# Designing a nanobody against a molybdopterin synthase sulfur carrier subunit

Target, the molybdopterin synthase sulfur carrier subunit from Chloroflexota: MITVTVRFFAGHRDIVGRAEAQYTLTEGTTLGQLWEQLIAEYPRLAGYTGRLLFAVNQQFAQPATVLSDGDEVAFIPPVSGGRSDDV

Starting binder, a nanobody of 118 residues: QVQLVESGGGLVQAGGSLRLSCVVSGSVSSIFLMGWYRQAPGKQRELVAAILGGGSTGYVDSVKGRFTISKDNAKKTVYLQMNSLKPEDTADYFCNLIQDEGPENAVWGQGTQVTVSS

All structures and binding outcomes here are computed estimates, and none is measured. Numbering runs sequentially along each chain, without an antibody scheme. Residues belong to the binder unless identified as the target's.

The site combines hydrophobic side chains on strands and loops with several glutamines and arginines. In the starting design, CDR1 sets F32 against target F9, A74 and I76, and L33 against target I76. In CDR2, A50, L52, G54 and S56 meet the target loop of Q58, Q59 and F60. In CDR3, I98 rests on target F9 and D100 forms a salt bridge with target R7. Framework residues L47 and W108 touch target L53 and V79, respectively.

Variant 1. Does L33->M/G54->S/N105->L affect how the binder binds the target? Prediction: it seems to, and binding improves. M33 keeps the contact with target I76. Where G54 offers only a backbone hydrogen bond to target Q58, serine lies against that residue, bonds to its backbone and also bonds to target Q59. In CDR3, N105 grazes target F9, A10 and R13, while L105 finds no lasting contact. The pose also shifts, so no single substitution can take the credit. All three are carried forward.

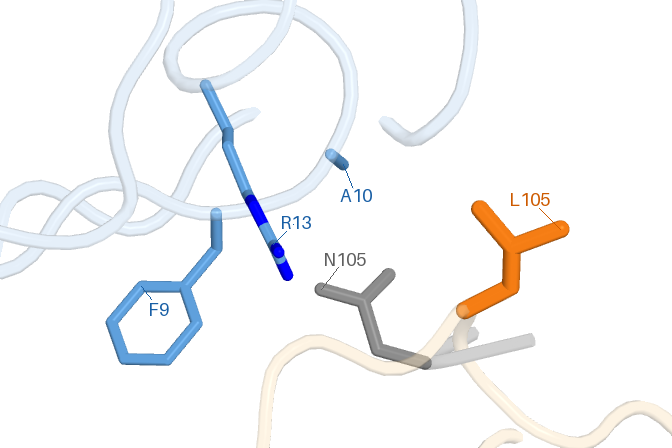
N105->L beside target F9, A10 and R13, with the old side chain in gray, the new one in orange and target residues in blue. Each close-up shows one of several predicted models, with close polar atoms joined by dashes; the text goes by what most predictions agree on, which may be fewer bonds.

Variant 2. Is binding to the target enhanced by D100->E? Prediction: no, essentially unaltered. The longer acid keeps the salt bridge with target R7 but loses a backbone hydrogen bond to it, suggesting that charge matters more here than exact reach. D100 stays.

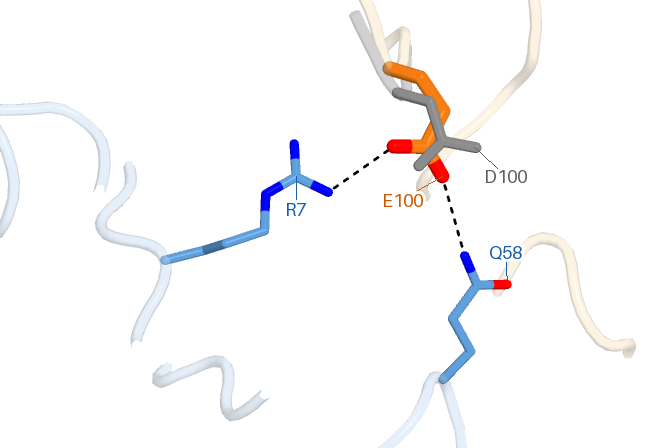
D100->E with target R7 and Q58.

Variant 3. Is S56->D an upgrade? Prediction: no, more of a sidegrade. Like serine, aspartate sits against target Q59 and hydrogen bonds to the backbone of target F60. It adds some packing with the latter, to no evident benefit. S56 stays.

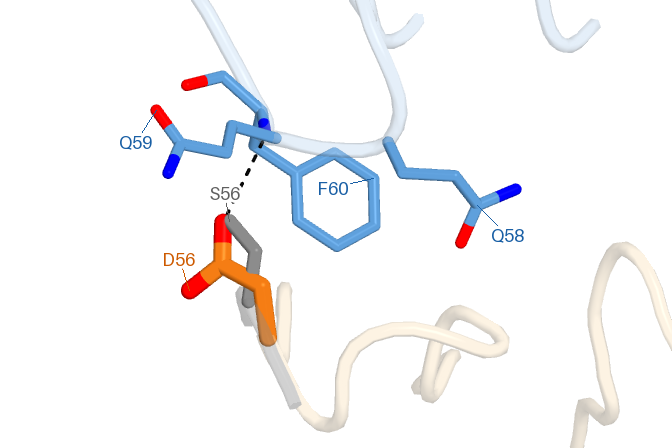
S56->D with target Q58, Q59 and F60.

Variant 4. Does G58->K make a difference to binding? Prediction: it seems to, and binding improves. Glycine at this CDR2 position hardly reaches target L53 and F60, whereas lysine lies against both, probably using the hydrocarbon part of its side chain. The pose shifts, M33 gains contact with target F60, and D100 gains a backbone hydrogen bond to target R13. K58 joins the best design so far.

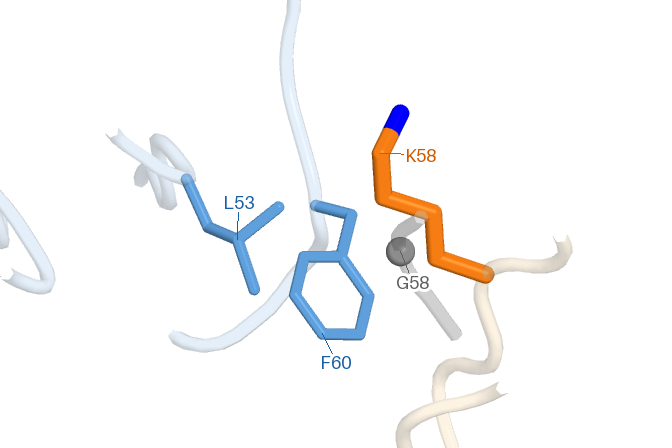
G58->K with target L53 and F60.

Variant 5. Is binding enhanced by S54->G/K58->R/D100->E? Prediction: no, diminished. G54 gives up serine's hydrogen bond and packing with target Q58. R58 and E100 keep their predecessors' contacts, and N96 gains one with target V79. The missing serine side chain is a plausible cause, though the other substitutions may contribute. None is kept.

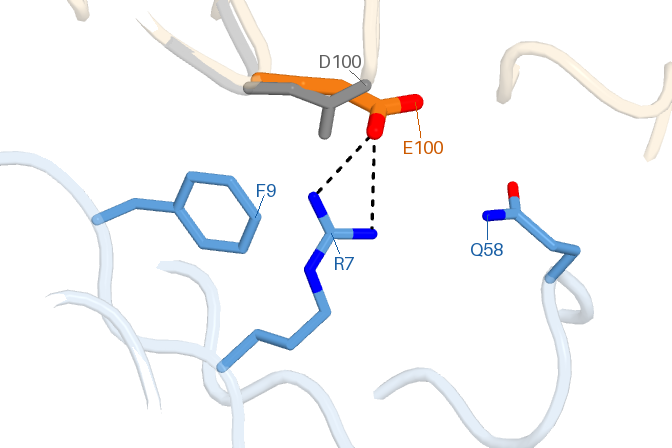
D100->E with target R7, F9 and Q58.

Variant 6. Is G53->R/D100->E an upgrade? Prediction: no, more of a sidegrade. G53 in CDR2 has no stable contact, and arginine only brushes target Q58, which F32 now touches too. E100 preserves the salt bridge with target R7 and the backbone hydrogen bond to target R13. The interface changes little, and the best design so far stands.

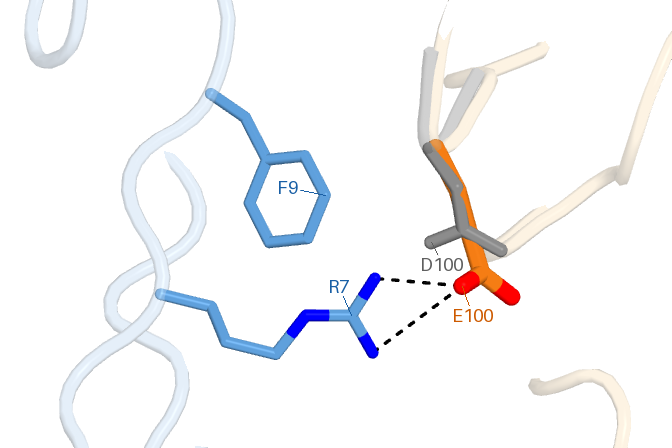
D100->E with target R7 and F9.

Variant 7. Does F32->R/D100->N affect binding? Prediction: it seems to, and binding weakens. R32 still touches target F9 and gains a salt bridge with target E72, but it leaves target A74 and I76 and brings a positive charge close to target R7. Meanwhile, neutral N100 loses the salt bridge to that same arginine. Reduced hydrophobic contact and poorer charge pairing may both contribute. The pair is dropped.

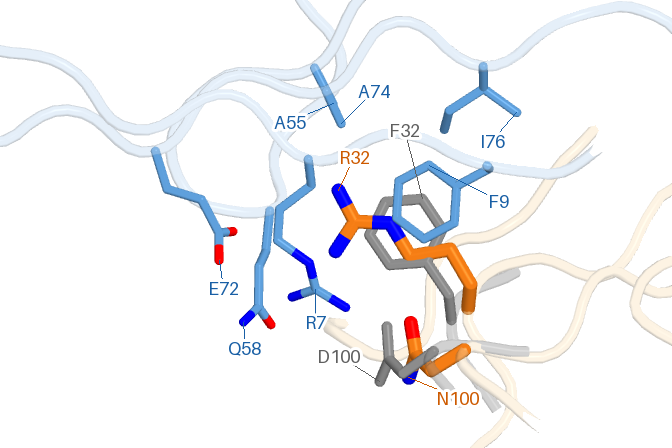
F32->R/D100->N with target residues including R7, F9, E72, A74 and I76.

Variant 8. Is binding enhanced by S54->R? Prediction: no, essentially unaltered. Arginine loses the hydrogen bond to the backbone of target Q58 but remains packed against that residue. Read alongside variant 5, this suggests that side chain contact here may count for more than that particular bond. S54 stays.

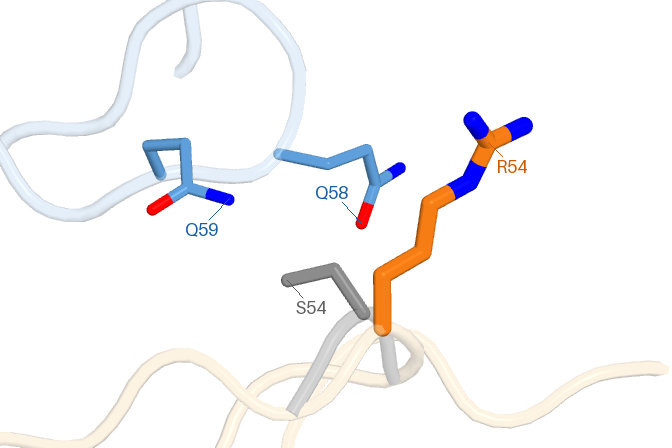
S54->R with target Q58 and Q59.

Variant 9. Is S56->L an upgrade? Prediction: no, a large downgrade. Serine touches target Q59 and hydrogen bonds to the backbone of target F60. With leucine, no reliable binding arrangement emerges, so there are no new contacts to inspect. Since aspartate is tolerated, a likely problem is placing a nonpolar side chain against polar backbone groups. S56 stays.

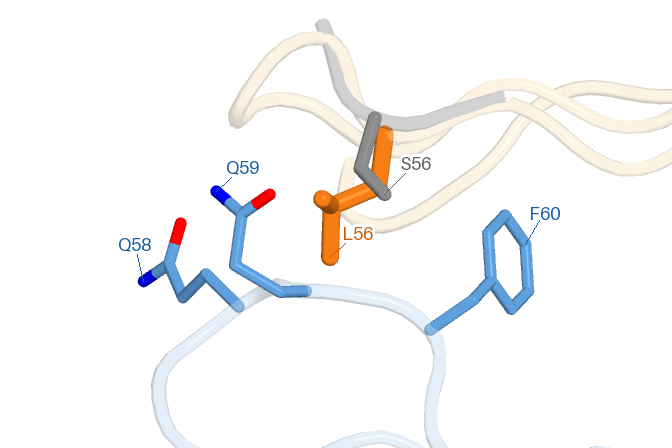
S56->L laid onto the earlier design's pose, with target Q58, Q59 and F60.

Variant 10. Does S54->D/S56->R change how the binder binds? Prediction: it seems to, and binding weakens sharply. Both serines hydrogen bond to the target's backbone, at Q58 and F60, and after their replacement the binder cannot be placed with confidence. Arginine may be too long for position 56, but its effect cannot be separated from that of D54. Neither is kept.

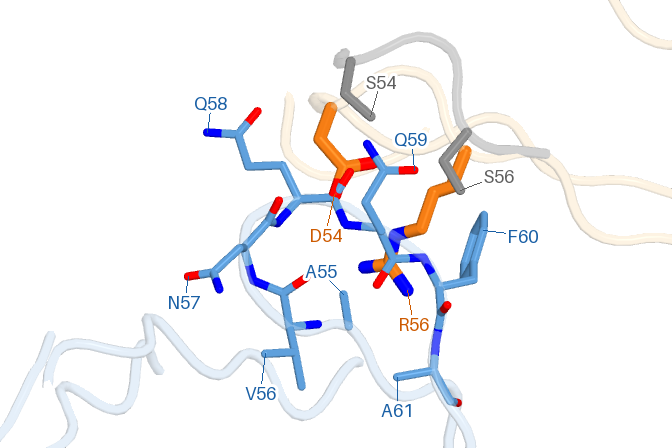
S54->D/S56->R laid onto the earlier design's pose, with the target stretch from A55 to A61.

Variant 11. Is binding enhanced by F32->S/A50->D/D100->T? Prediction: no, greatly diminished. The modelled pose is too uncertain to read, so any explanation rests on the old contacts. The variant removes the ring lying on target F9, A74 and I76, puts a charge where alanine meets target F60, and takes away the acid paired with target R7. Any of these could hurt, and all are dropped.

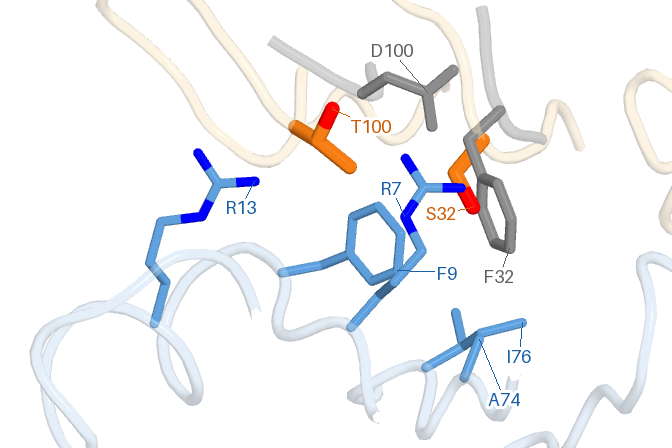
F32->S/D100->T laid onto the earlier design's pose, with target R7, F9, R13, A74 and I76.

Variant 12. Is T57->S an upgrade? Prediction: no, more of a sidegrade. Either residue at this CDR2 position only skims target F60, so threonine's extra methyl group appears to contribute little. T57 stays.

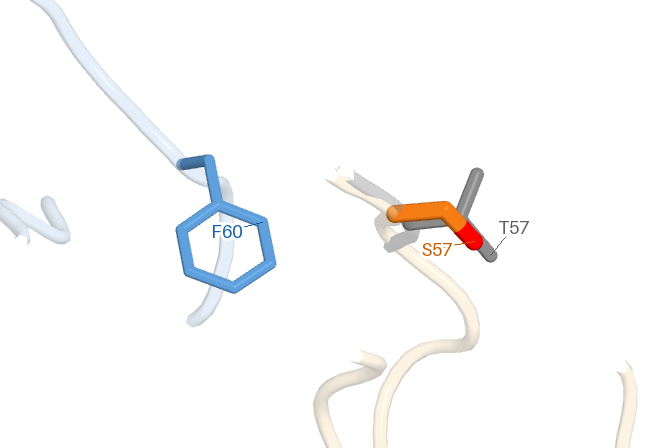
T57->S with target F60.

Variant 13. Does I98->S affect binding? Prediction: it seems to, and binding weakens. Isoleucine rests on the ring of target F9, while the small, polar serine holds no consistent contact. As this is the only substitution, it points to the value of hydrophobic packing here. I98 stays.

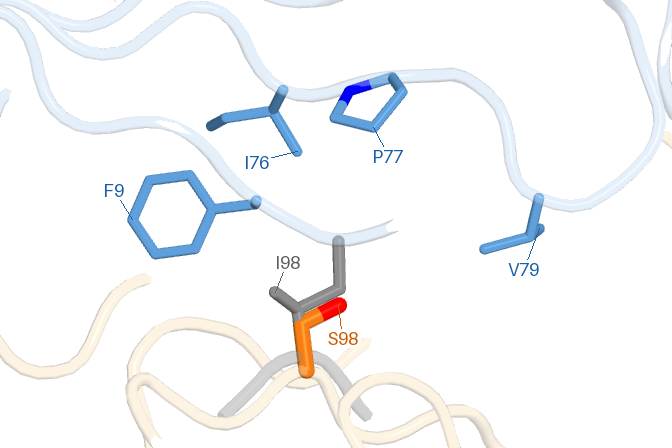
I98->S with target F9, I76, P77 and V79.

Variant 14. Is binding enhanced by S56->I/I98->Y? Prediction: no, greatly diminished. No dependable pose is found. Isoleucine at 56 lacks a polar group for the backbone of target F60, recalling leucine in variant 9. Tyrosine at 98 might also crowd target F9, but its own effect is unknown. Neither is kept.

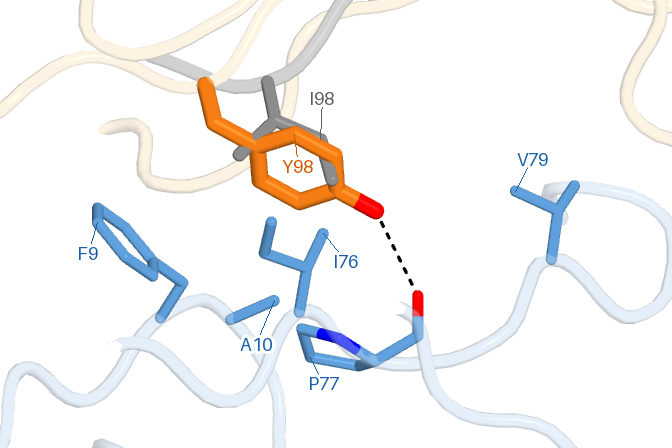
I98->Y with target F9, A10, I76, P77 and V79.

Variant 15. Is F32->M/K58->L an upgrade? Prediction: no, a downgrade. Methionine retains contact with target F9 and I76 but misses target A74, while leucine touches target L53 and F60 just as lysine does. A flexible chain may fill the space at 32 less well than a flat ring, although a cost from L58 cannot be excluded. Both are dropped.

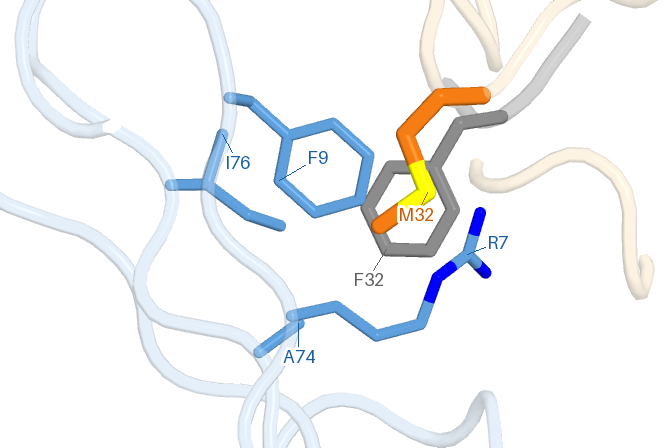
F32->M with target R7, F9, A74 and I76.

Variant 16. Does L105->Q make a difference to binding? Prediction: it seems to, and binding improves. In the best design so far, L105 has come to lie against target A10 and R13. Glutamine keeps those contacts, reaches target F9, and hydrogen bonds to target R13 and the backbone of target A10. Its amide can both donate and accept hydrogen bonds, which probably suits this polar spot. The backbone bond to target R13 also passes from D100 to G102. Q105 is carried forward.

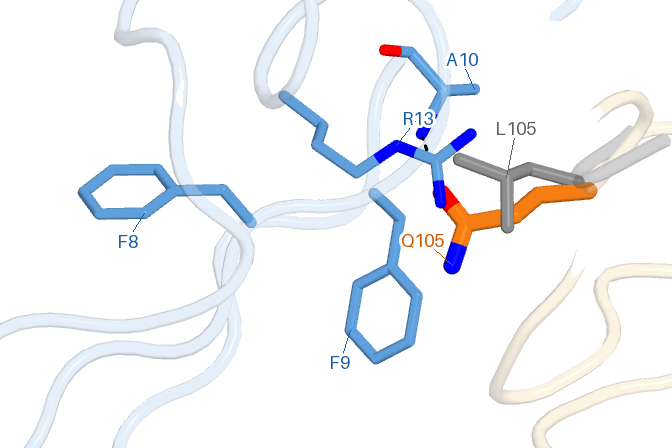
L105->Q with target F8, F9, A10 and R13.

Variant 17. Is binding enhanced by G53->R/S56->D? Prediction: yes, enhanced. Unlike glycine, R53 makes a backbone hydrogen bond to target Q58, and S54 gains one too. D56 preserves serine's contacts with target Q59 and F60, and A106 now meets target V79. Neither substitution shows a benefit in its earlier setting (variants 3 and 6), so the gain may depend on their pairing or on the changes adopted since. Both are carried forward.

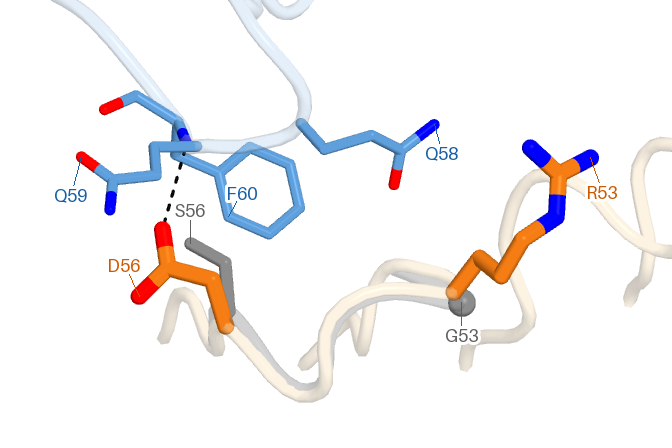
G53->R/S56->D with target Q58, Q59 and F60.

Variant 18. Is D56->N an upgrade? Prediction: no, more of a sidegrade. Asparagine keeps the packing with target Q59 and the hydrogen bond to the backbone of target F60. This suggests that a compact polar group is enough, with or without a negative charge. D56 stays.

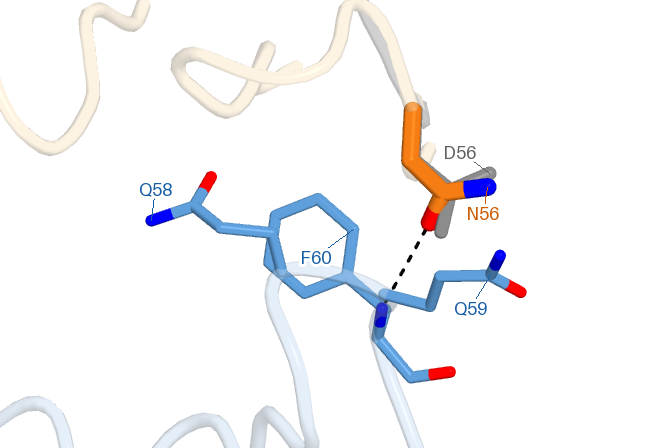
D56->N with target Q58, Q59 and F60.

The best design overall is variant 17, which differs from the start by L33->M/G53->R/G54->S/S56->D/G58->K/N105->Q. It is predicted to bind far better than the starting design, and its interface is modelled with confidence.

Final sequence: QVQLVESGGGLVQAGGSLRLSCVVSGSVSSIFMMGWYRQAPGKQRELVAAILRSGDTKYVDSVKGRFTISKDNAKKTVYLQMNSLKPEDTADYFCNLIQDEGPEQAVWGQGTQVTVSS

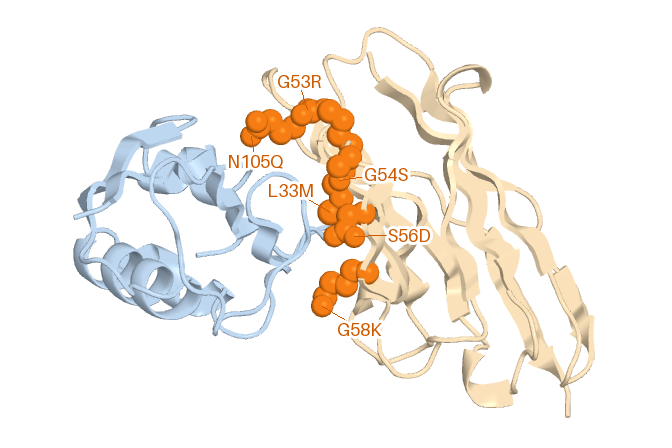
The whole final complex, with the target in pale blue, the binder in pale orange and side chains that differ from the start as orange spheres.

What does this target want from a binder? The predictions favor covering its hydrophobic surfaces. Around target F9, A74 and I76, that means an aromatic ring at binder position 32 and a hydrophobic side chain such as isoleucine at 98. Target L53 and F60 are covered jointly by M33, L47, A50, L52 and K58, with lysine at 58 preferred to glycine. A106 and W108 cover target V79.

At the polar parts of the site, the predictions favor matched hydrogen bonds and charges. Position 56 suits serine, aspartate or asparagine, facing the backbone of target F60. Position 54 appears to want a side chain that reaches target Q58, and R53 is favored in combination with D56. Either acid at 100 pairs with target R7, and glutamine at 105 bonds to target A10 and R13.

The predictions argue most directly against leucine at 56 and serine at 98. With less certainty, because the evidence comes from combined substitutions, they also discourage isoleucine or arginine at 56, glycine or aspartate at 54, an acid at 50, replacing F32 or K58, and removing the negative charge at 100.